# Side-chain swaps in an antibody Fv against UPF0235 protein FGU64_12710

The target is UPF0235 protein FGU64_12710: MSGPVRPRDDGIDVFVRLTPKSSIDALEGVAEAADGSTHLKARVRAVPEKGAANAALEKLLAKVLGVPLSTVNVVAGGTSRLKTIRITGDAATLAHAVGRLTLG

The starting Fv, numbered sequentially along each chain: VH: QVQLVQSGAEVKKPGSSVKVSCKASGYSITNSLMSWVRQAPGQGLEYLGYIILLIGFINYNDKFKGRVTITADKSTSTAYMELSSLRSEDTAVYYCARLQLGSDSYGYDVWGQGTMVTVSS VL: DVVMTQSPLSLPVTLGQPASISCRSSQSLVHQQGINFLYWFQQRPGQSPRRLIYKASNRDSGVPDRFSGSGSGTDFTLKISRVEAEDVGVYYCMQGFQASLTFGQGTKLEIK

The predicted pose of the binder on its target:
């Protein structure tokens, strides 16, 4: 039904399950939920307090996708482990870049 | 182990459509970029499009705008490419390929055996 | 679209001699962290293509070490240090940086 990437007119939304307070900042591939939906898995060193984990996730995604940090924003799931990250830019270019990160 | 097996050769008339299947075994079709590439007789490789089923993303070569449709069926581990409004210039061998384009190396590229499509009146 | 231009298009080589194939892209293929999304494929007569080189300079497993890739940005080279009879075929570069993947025209390697 839904994948971890949803195209928009002005970019993409990416659905991420975030594990904060980890030993590393890393993107760890894709997970499938029981309902068949999928999300990216990520972990960050930052603690889950005062938006630090969300900010670290934004920085991680901007780095690995090679896009300006200002284009990457957590827009839903602020205190939840399941986040919606909105990335502005050319949707096809961004989706291809995510594909390169999640595929072997 | 990892294998892509394509449907058999087809002879088509101009104006018709062809749908080529590509069945994957030995790995999950969900976790791959499945590309379609063709080669006209004596010519080079030409990209048609790809699907990444895991993220629900499809890209098409603009040259084929509106004529190529790429789909996949997770339950049968099969990808499909349909080319409509066939012309004689579409006579080619059509390949499916799992391409490894990511920053990490997960196995090798895998190519199907090719499907000859001949368009003649 | 990124245009990929190969040179030469025809390459007759004497057995045991080196061969060199150039590939130039119309725009840079290098990622911010230095990764070049440039790939080399070999197609032997009557066969499907197979990948030889990924990310400009990395040999796939099972590819003989006489094959090497180099270059960055827009200019890339595939070299064969000593051509053998089984190297006959057509060689293609391909970019994987932009979504619409593109191939070079191909270089046909033949034994003189």
């Amino acid at each position: 039904m839904s994948g971890p990437v949803r195209p928009r007119d002005d970019g993409i939304d990416v659905f991420v399950r975030l594990t904060p307070k980890s030993s590393i900042d890393a993107l760890e591939g894709v997970a499938e939920a029981a309902d068949g939906s999928t999300h990216l898995k990520a972990r960050v060193r930052a603690v889950p307090e005062k938006g630090a984990a969300n900010a670290a996730l934004e920085k991680l995604l901007a780095k690995v996708l090679g896009v300006p940090l200002s284009t990457v924003n957590v827009v839903a799931g602020g205190t939840s482990r399941l986040k919606t990250i909105r990335i502005t830019g050319d949707a096809a270019t961004l989706a291809h870049a995510v594909g390169r990160l999640t595929l072997g | 182990q990892v294998q892509l097996v394509q449907s058999g050769a087809e002879v088509k008339k101009p104006g018709s459509s062809v749908k080529v299947s590509c069945k994957a075994s030995g790995y999950s079709i969900t976790n791959s970029l499945m590309s379609w590439v063709r080669q006209a007789p004596g010519q080079g490789l030409e990209y048609l499009g790809y699907i990444i089923l895991l993220i629900g993303f499809i890209n098409y070569n603009d040259k084929f705008k509106g004529r190529v449709t790429i789909t996949a069926d997770k339950s049968t581990s099969t990808a499909y490419m349909e080319l409509s409004s066939l012309r004689s210039e579409d006579t080619a061998v059509y390949y499916c390929a799992r391409l490894q384009l990511g920053s990490d190396s997960y196995g090798y590229d895998v190519w199907g055996q090719g499907t000859m499509v001949t368009v003649s009146s | 679209d990124v245009v990929m231009t190969q040179s030469p298009l025809s390459l007759p080589v004497t057995l045991g001699q080196p061969a060199s194939i150039s590939c130039r892209s119309s725009q840079s293929l290098v990622h911010q962290q230095g990764i070049n999304f440039l790939y080399w494929f070999q197609q032997r007569p009557g066969q499907s293509p197979r990948r030889l080189i990924y990310k400009a300079s990395n040999r796939d497993s099972g590819v003989p070490d006489r094959f090497s890739g180099s270059g960055s940005g827009t200019d890339f080279t595939l070299k064969i240090s000593r051509v053998e009879a089984e190297d006959v075929g057509v060689y293609y570069c391909m970019q994987g940086f932009q979504a619409s993947l593109t191939f070079g025209q191909g270089t046909k390697l033949e034994i003189k």

All structures and outcomes here are computed by a structural model, so treat them as plausible predictions that no measurement has checked.

## CDR-L3 and CDR-H3 along the target's C-terminal end

Trial 1 is light A99G in CDR-L3, where the alanine's methyl group rests against target H96. With this swap introduced, the predicted affinity falls sharply. The model cannot place the variant reliably, so there are no new contacts to read. Glycine removes the methyl and loosens the backbone, and either could plausibly unsettle the loop. The starting design remains the running best.

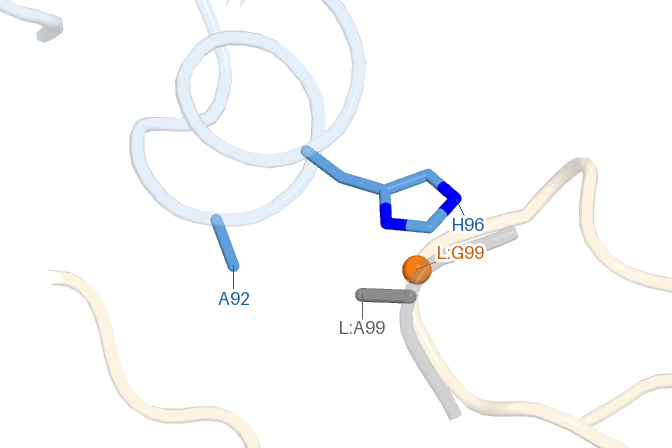
Light A99G near target A92 and H96, with the variant laid onto the earlier pose, the old side chain in gray, the new one in orange and target residues in blue. Dashes in these pictures mark polar contacts in a single prediction; some don't hold up in repeat predictions, and the text doesn't count them.

Trial 2 is heavy Y106K in CDR-H3. The tyrosine lies against target G104, the last residue of the chain. Versus the running best, this variant is predicted to be the stronger binder, and the swap is carried forward. The lysine only grazes target G104, while light H31 gains a hydrogen bond to the backbone of target V64. A flexible, positive side chain may suit the target's C-terminus better than a bulky ring, though the lysine's own contacts do not explain the gain.

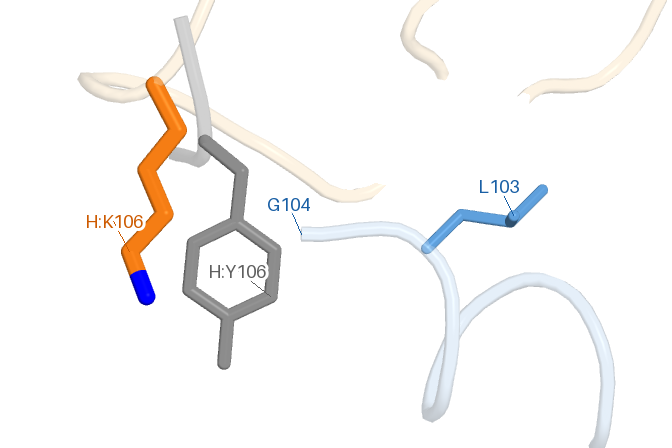
Heavy Y106K beside target L103 and G104.

## The heavy-chain loops and neighboring CDR-L3

Trial 3 is heavy I55S/G102E. Heavy I55, in CDR-H2, sits against target P4, and heavy G102, in CDR-H3, brushes target R100 and L103. The variant shows much poorer predicted binding and is dropped. No dependable pose emerges. Serine gives up a hydrophobic contact, and glutamate adds bulk and charge where there was no side chain, so either swap could be responsible.

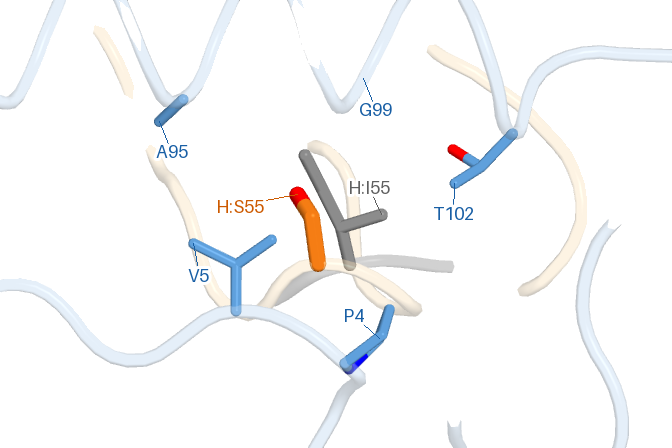
Heavy I55S with target P4, V5, A95, G99 and T102.

Trial 4 is heavy L101P, at a CDR-H3 leucine that only just reaches target H96. Should the binder carry this swap, its affinity is expected to hold about steady, so the running best keeps leucine. The proline lightly contacts target R100. Elsewhere, heavy I55 picks up target T102, and light H31 loses its hydrogen bond to target V64. The leucine probably contributes little direct contact, and the loop seems to tolerate a rigid, nonpolar residue here.

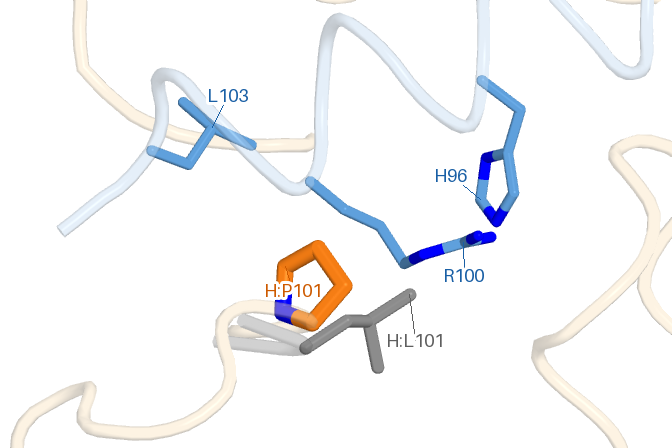
Heavy L101P with target H96, R100 and L103.

Trial 5 pairs heavy L54M with light L101H. Heavy L54, in CDR-H2, nestles against target V30 and T102, while light L101, in CDR-L3, skims target H96. Upon these swaps, the modelled complex forms far less readily, and neither is kept. The pose is too uncertain to assign contacts. Methionine is more flexible than leucine, and histidine puts a polar ring in a nonpolar residue's place, but this trial cannot separate their effects.

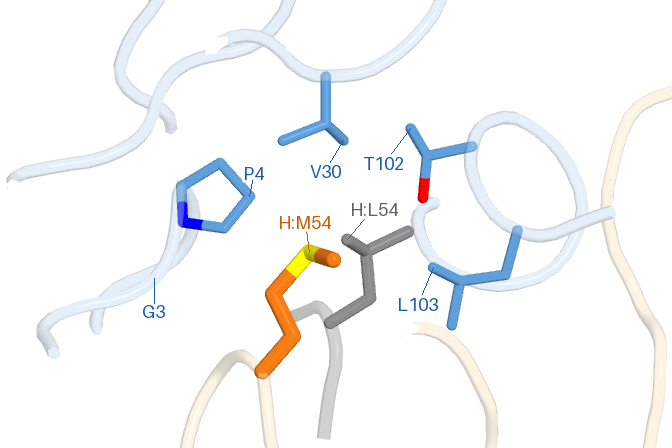
Heavy L54M among target G3, P4, V30, T102 and L103.

Trial 6 is heavy S32W in CDR-H1, where the serine makes glancing contact with target L103. With tryptophan introduced, the computed affinity drops steeply, and serine stays. The model finds no convincing placement for the variant. The likely reason is size: an indole ring may crowd either the target or the neighboring binder loops. A light contact does not necessarily mean there is room to fill.

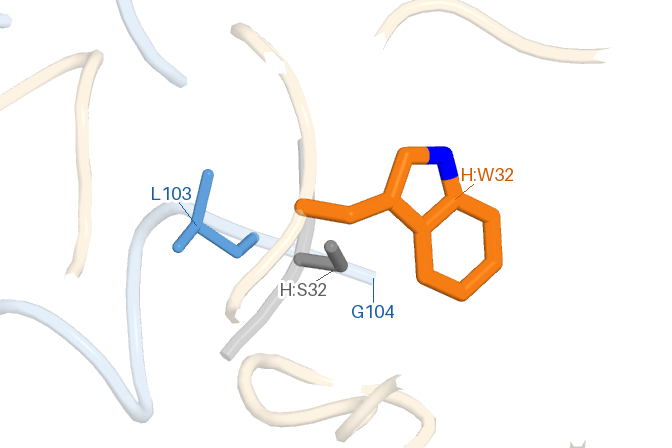
Heavy S32W near target L103 and G104.

Trial 7 combines heavy L54H with light A99N. In the running best, the leucine contacts target V30 and T102, and the alanine fits against target A92 and H96. Versus that design, the variant is predicted to be a far weaker binder and is set aside. It has no trustworthy pose. Both swaps put polar groups into contacts made by nonpolar side chains, which could cost hydration without repaying it in hydrogen bonds. Neither can be blamed alone.

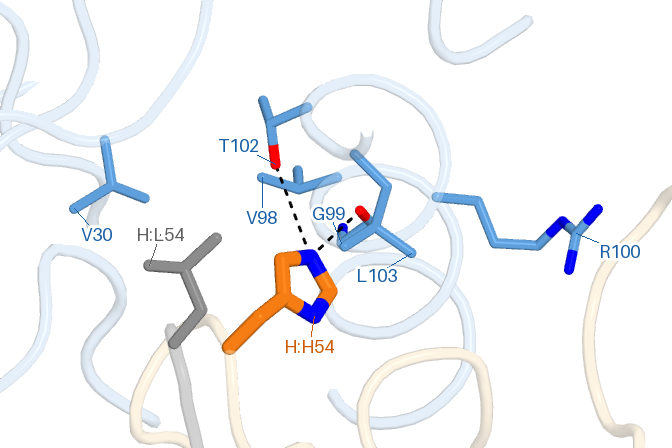
Heavy L54H with target V30, V98, G99, R100, T102 and L103.

## CDR-H3, CDR-H2 and the two ends of the target

Trial 8 is heavy D104N, at a CDR-H3 aspartate with no consistent target contact. The variant shows much better predicted binding and becomes the running best. The asparagine has no consistent contact either, but the interface shifts elsewhere. Heavy I51 now meets target M1, and heavy I55 both lies against target V5, a strand residue, and forms a backbone-to-backbone hydrogen bond with it. Light Q32 leaves target G66, and light Q98 loses a hydrogen bond to target T93.

Aspartate and asparagine are nearly the same shape, so the lost negative charge is the likeliest cause, perhaps acting through loop conformation or longer-range electrostatics. Local contacts offer no explanation.

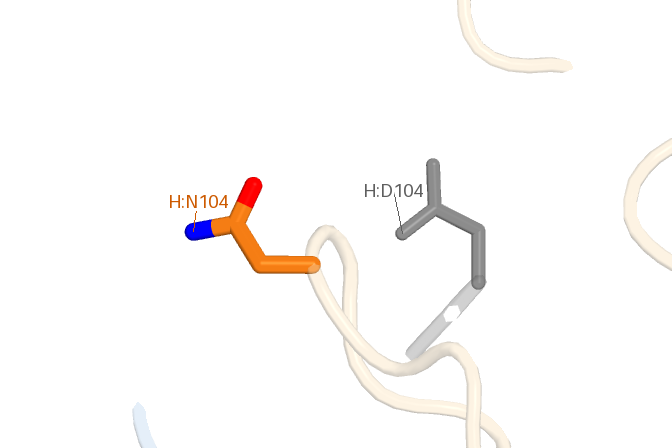
Heavy D104N, with the old binder laid onto the new pose and no target residue close enough to draw.

Trial 9 is heavy I58F in CDR-H2, where the isoleucine leans on target M1. Should the binder carry phenylalanine here, its affinity is predicted to fall a long way, so isoleucine stays. The ring finds no lasting contact with the target, and the backbone bond between heavy I55 and target V5 disappears. Both side chains are hydrophobic, which suggests that the smaller, beta-branched shape of isoleucine is what matters.

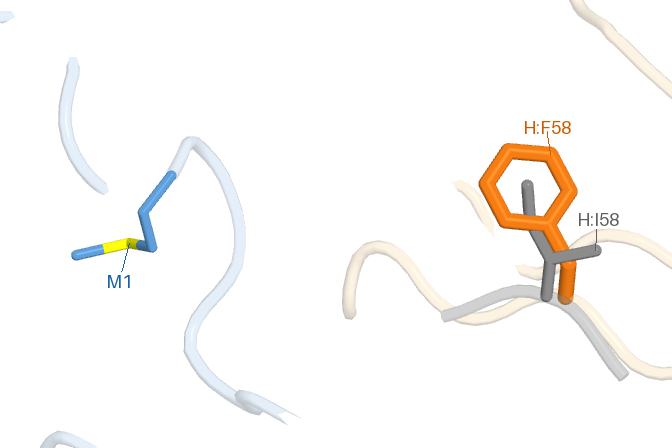
Heavy I58F and target M1.

Trial 10 is heavy S103P in CDR-H3. The serine hydrogen-bonds to the backbone of target R100 through both its own backbone and its hydroxyl. Upon this swap, the modelled complex forms much less readily, and the running best stands. Proline presses against target R100 and L101 without those bonds. Heavy I52 gains target G99, but heavy L54 loses target T102, and heavy I55 loses target V98 and its bond to target V5. Proline has neither an amide hydrogen nor a hydroxyl, so it probably cannot satisfy the exposed backbone at the end of the target's helix.

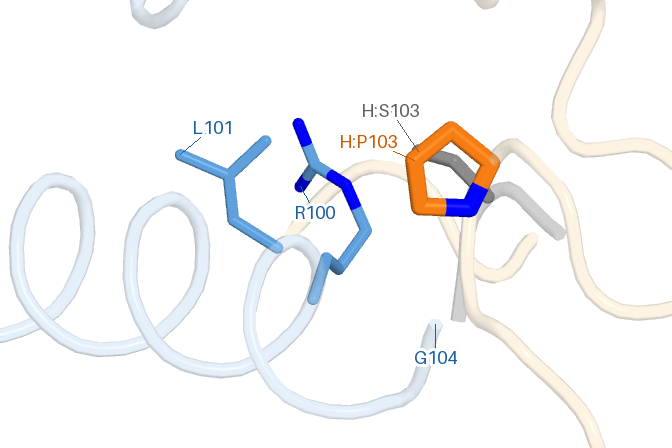
Heavy S103P with target R100, L101 and G104.

## The loops around target R100 and L103

Trial 11 pairs heavy L54M with light F97W. The leucine touches target V30 and T102, while the CDR-L3 phenylalanine lies against target R100 and hydrogen-bonds to it through its own backbone. With both introduced, the predicted affinity falls, and the pair is discarded. The new residues keep those contacts, but heavy I55 loses target V98 and its bond to target V5. Either the longer methionine or the larger ring may nudge CDR-H2 out of position. Since methionine is compatible with a defined pose here, light L101H looks more suspect in trial 5, although the backgrounds differ.

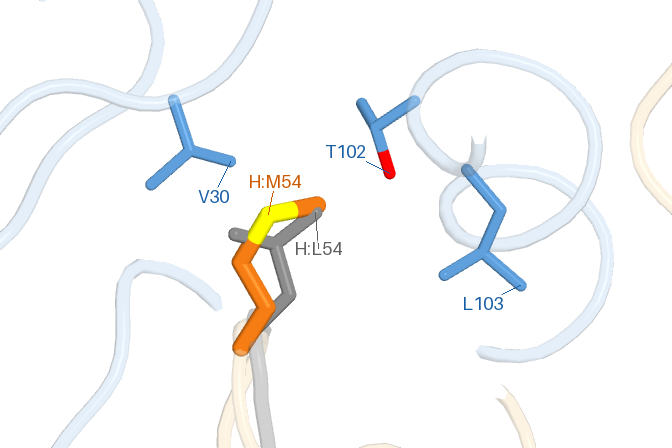
Heavy L54M with target V30, T102 and L103.

Trial 12 is heavy L101G, where the leucine now grazes target H96 and R100. Versus the running best, this variant is expected to be much the weaker binder, and it is not kept. Glycine sits at the fringe of target L103 and G104. Heavy F57 gains target H96, and light Q32 and Q33 reach target G66 and K63, respectively. Meanwhile, heavy I51 loses target M1, heavy L54 loses target T102, and the backbone bond to target V5 breaks. Given that proline was tolerated earlier, this position may need a side chain that holds the loop in shape.

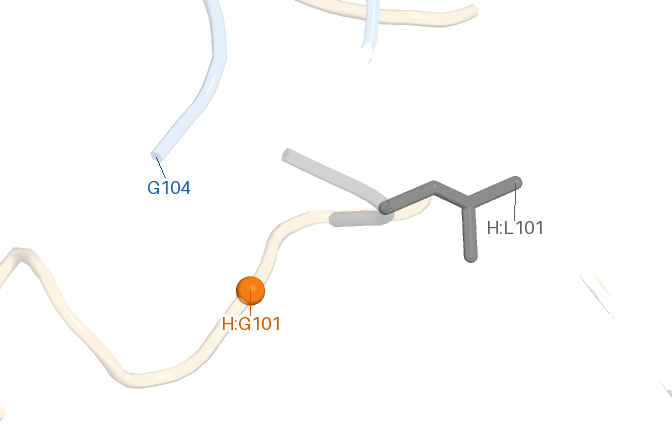
Heavy L101G near target G104, with the old binder laid onto the new pose.

Trial 13 is heavy S32R/G102K. Both original residues lightly touch target L103, and the glycine also brushes target R100. The variant shows far poorer computed binding and is dropped. The arginine skims target L103 and G104, and the lysine settles against both. CDR-H2 again loses the heavy I51 contact with target M1, the heavy L54 contact with target T102 and the bond to target V5. Long side chains here may lever the target away from that loop. This fits trials 3 and 6, though heavy G102 is not changed alone in any of them.

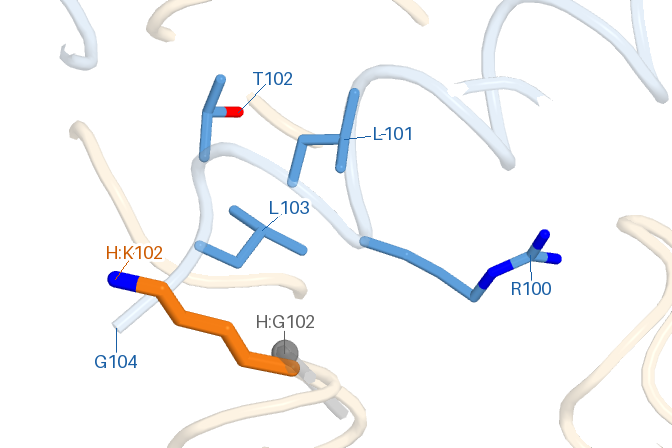
Heavy G102K with target R100, L101, T102, L103 and G104.

Trial 14 combines heavy L101I with light H31S. The leucine makes marginal contact with target H96 and R100, and the CDR-L1 histidine loosely borders target K63, V64, L65, G66 and R100. Should the binder carry both, its affinity is predicted to rise, so this becomes the running best. Isoleucine fits against target R100 and L103, while serine retains only a faint contact with target R100. Heavy L54 adds target L103, light Q32 regains target G66, and light Q33 hydrogen-bonds to the backbone of target V64. Beta-branching may improve the fit of CDR-H3, and the smaller serine may let its neighbors approach, but the credit belongs to the pair.

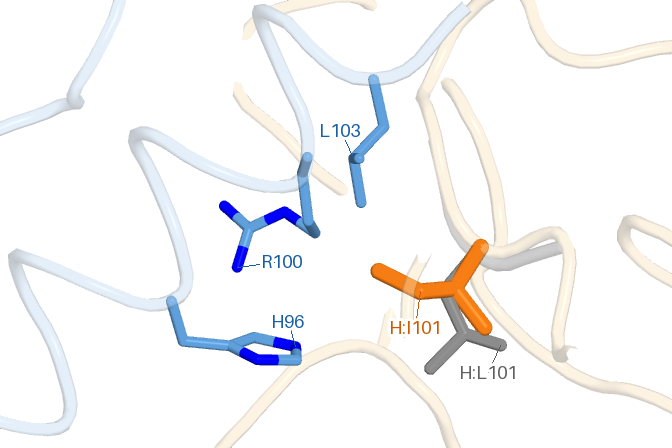
Heavy L101I with target H96, R100 and L103.

Trial 15 is heavy L33D/I101R. Heavy L33, in CDR-H1, just reaches target L103, and heavy I101 rests on target R100 and L103. Upon these swaps, the modelled complex forms far less readily, and neither is carried forward. Aspartate only grazes target L103, and arginine makes slight contact with target H96, R100 and G104. New backbone hydrogen bonds run from heavy S105 to target G104 and from light Q98 to target H96. However, heavy L54, F57 and I58 lose target L103, P7 and M1, respectively. Charge beside the nonpolar target L103 is probably unfavorable, and arginine may also repel target R100, so either swap could contribute.

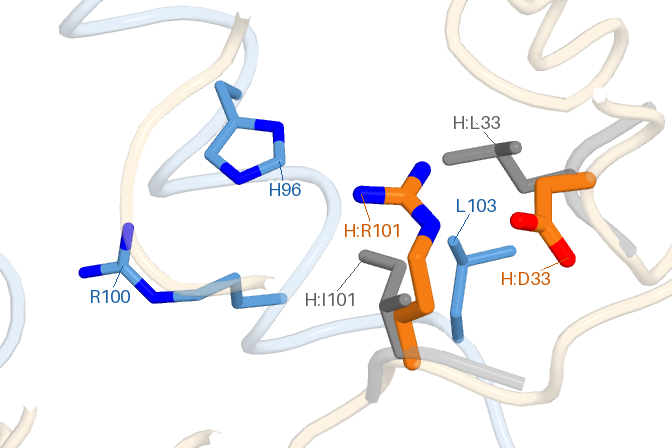
Heavy L33D/I101R with target H96, R100 and L103.

## The whole interface

The best design overall comes from trial 14. It carries heavy L101I/D104N/Y106K and light H31S, has a confidently modelled interface, and is predicted to bind far better than the start.

Its sequence: VH: QVQLVQSGAEVKKPGSSVKVSCKASGYSITNSLMSWVRQAPGQGLEYLGYIILLIGFINYNDKFKGRVTITADKSTSTAYMELSSLRSEDTAVYYCARLQIGSNSKGYDVWGQGTMVTVSS VL: DVVMTQSPLSLPVTLGQPASISCRSSQSLVSQQGINFLYWFQQRPGQSPRRLIYKASNRDSGVPDRFSGSGSGTDFTLKISRVEAEDVGVYYCMQGFQASLTFGQGTKLEIK

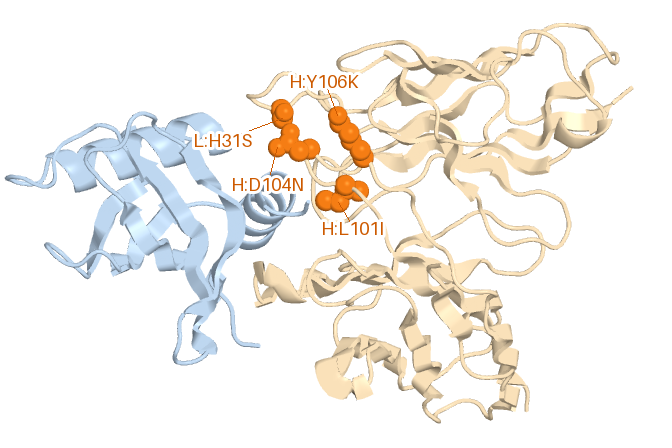
The whole final complex, with the target in pale blue, the binder in pale orange and the side chains that differ from the start as orange spheres.

Against this target, the predictions favor a hydrophobic CDR-H2. Heavy I51, L53 and I58 gather around target M1, heavy I52 and L54 meet target L103, and heavy F57 covers target P7, A92 and A95. Heavy I55 lies on target P4 and V5, and its backbone bond to the latter appears with a large predicted gain and vanishes in many poorer variants.

Along the target's last helix, they favor hydrogen bonds backed by closely fitting side chains. Target H96 is held by heavy Y50, the backbone of light G96 and the small methyl of light A99. Target R100 is flanked by the aromatic light F37 and F97 and the nonpolar heavy I101, with heavy S103 bonding to its backbone. In CDR-H3, neutral asparagine is preferred to aspartate at heavy 104, and lysine to tyrosine at heavy 106. A small residue at light 31 is supported only alongside heavy I101.

The predictions argue against glycine at light 99 or heavy 101, proline at heavy 103, and large rings at heavy 32 or 58. With less certainty, because the swaps came in pairs, they also disfavor polar or charged replacements at heavy 33, 54, 55 and 101 or light 101, and long, charged side chains at heavy 102.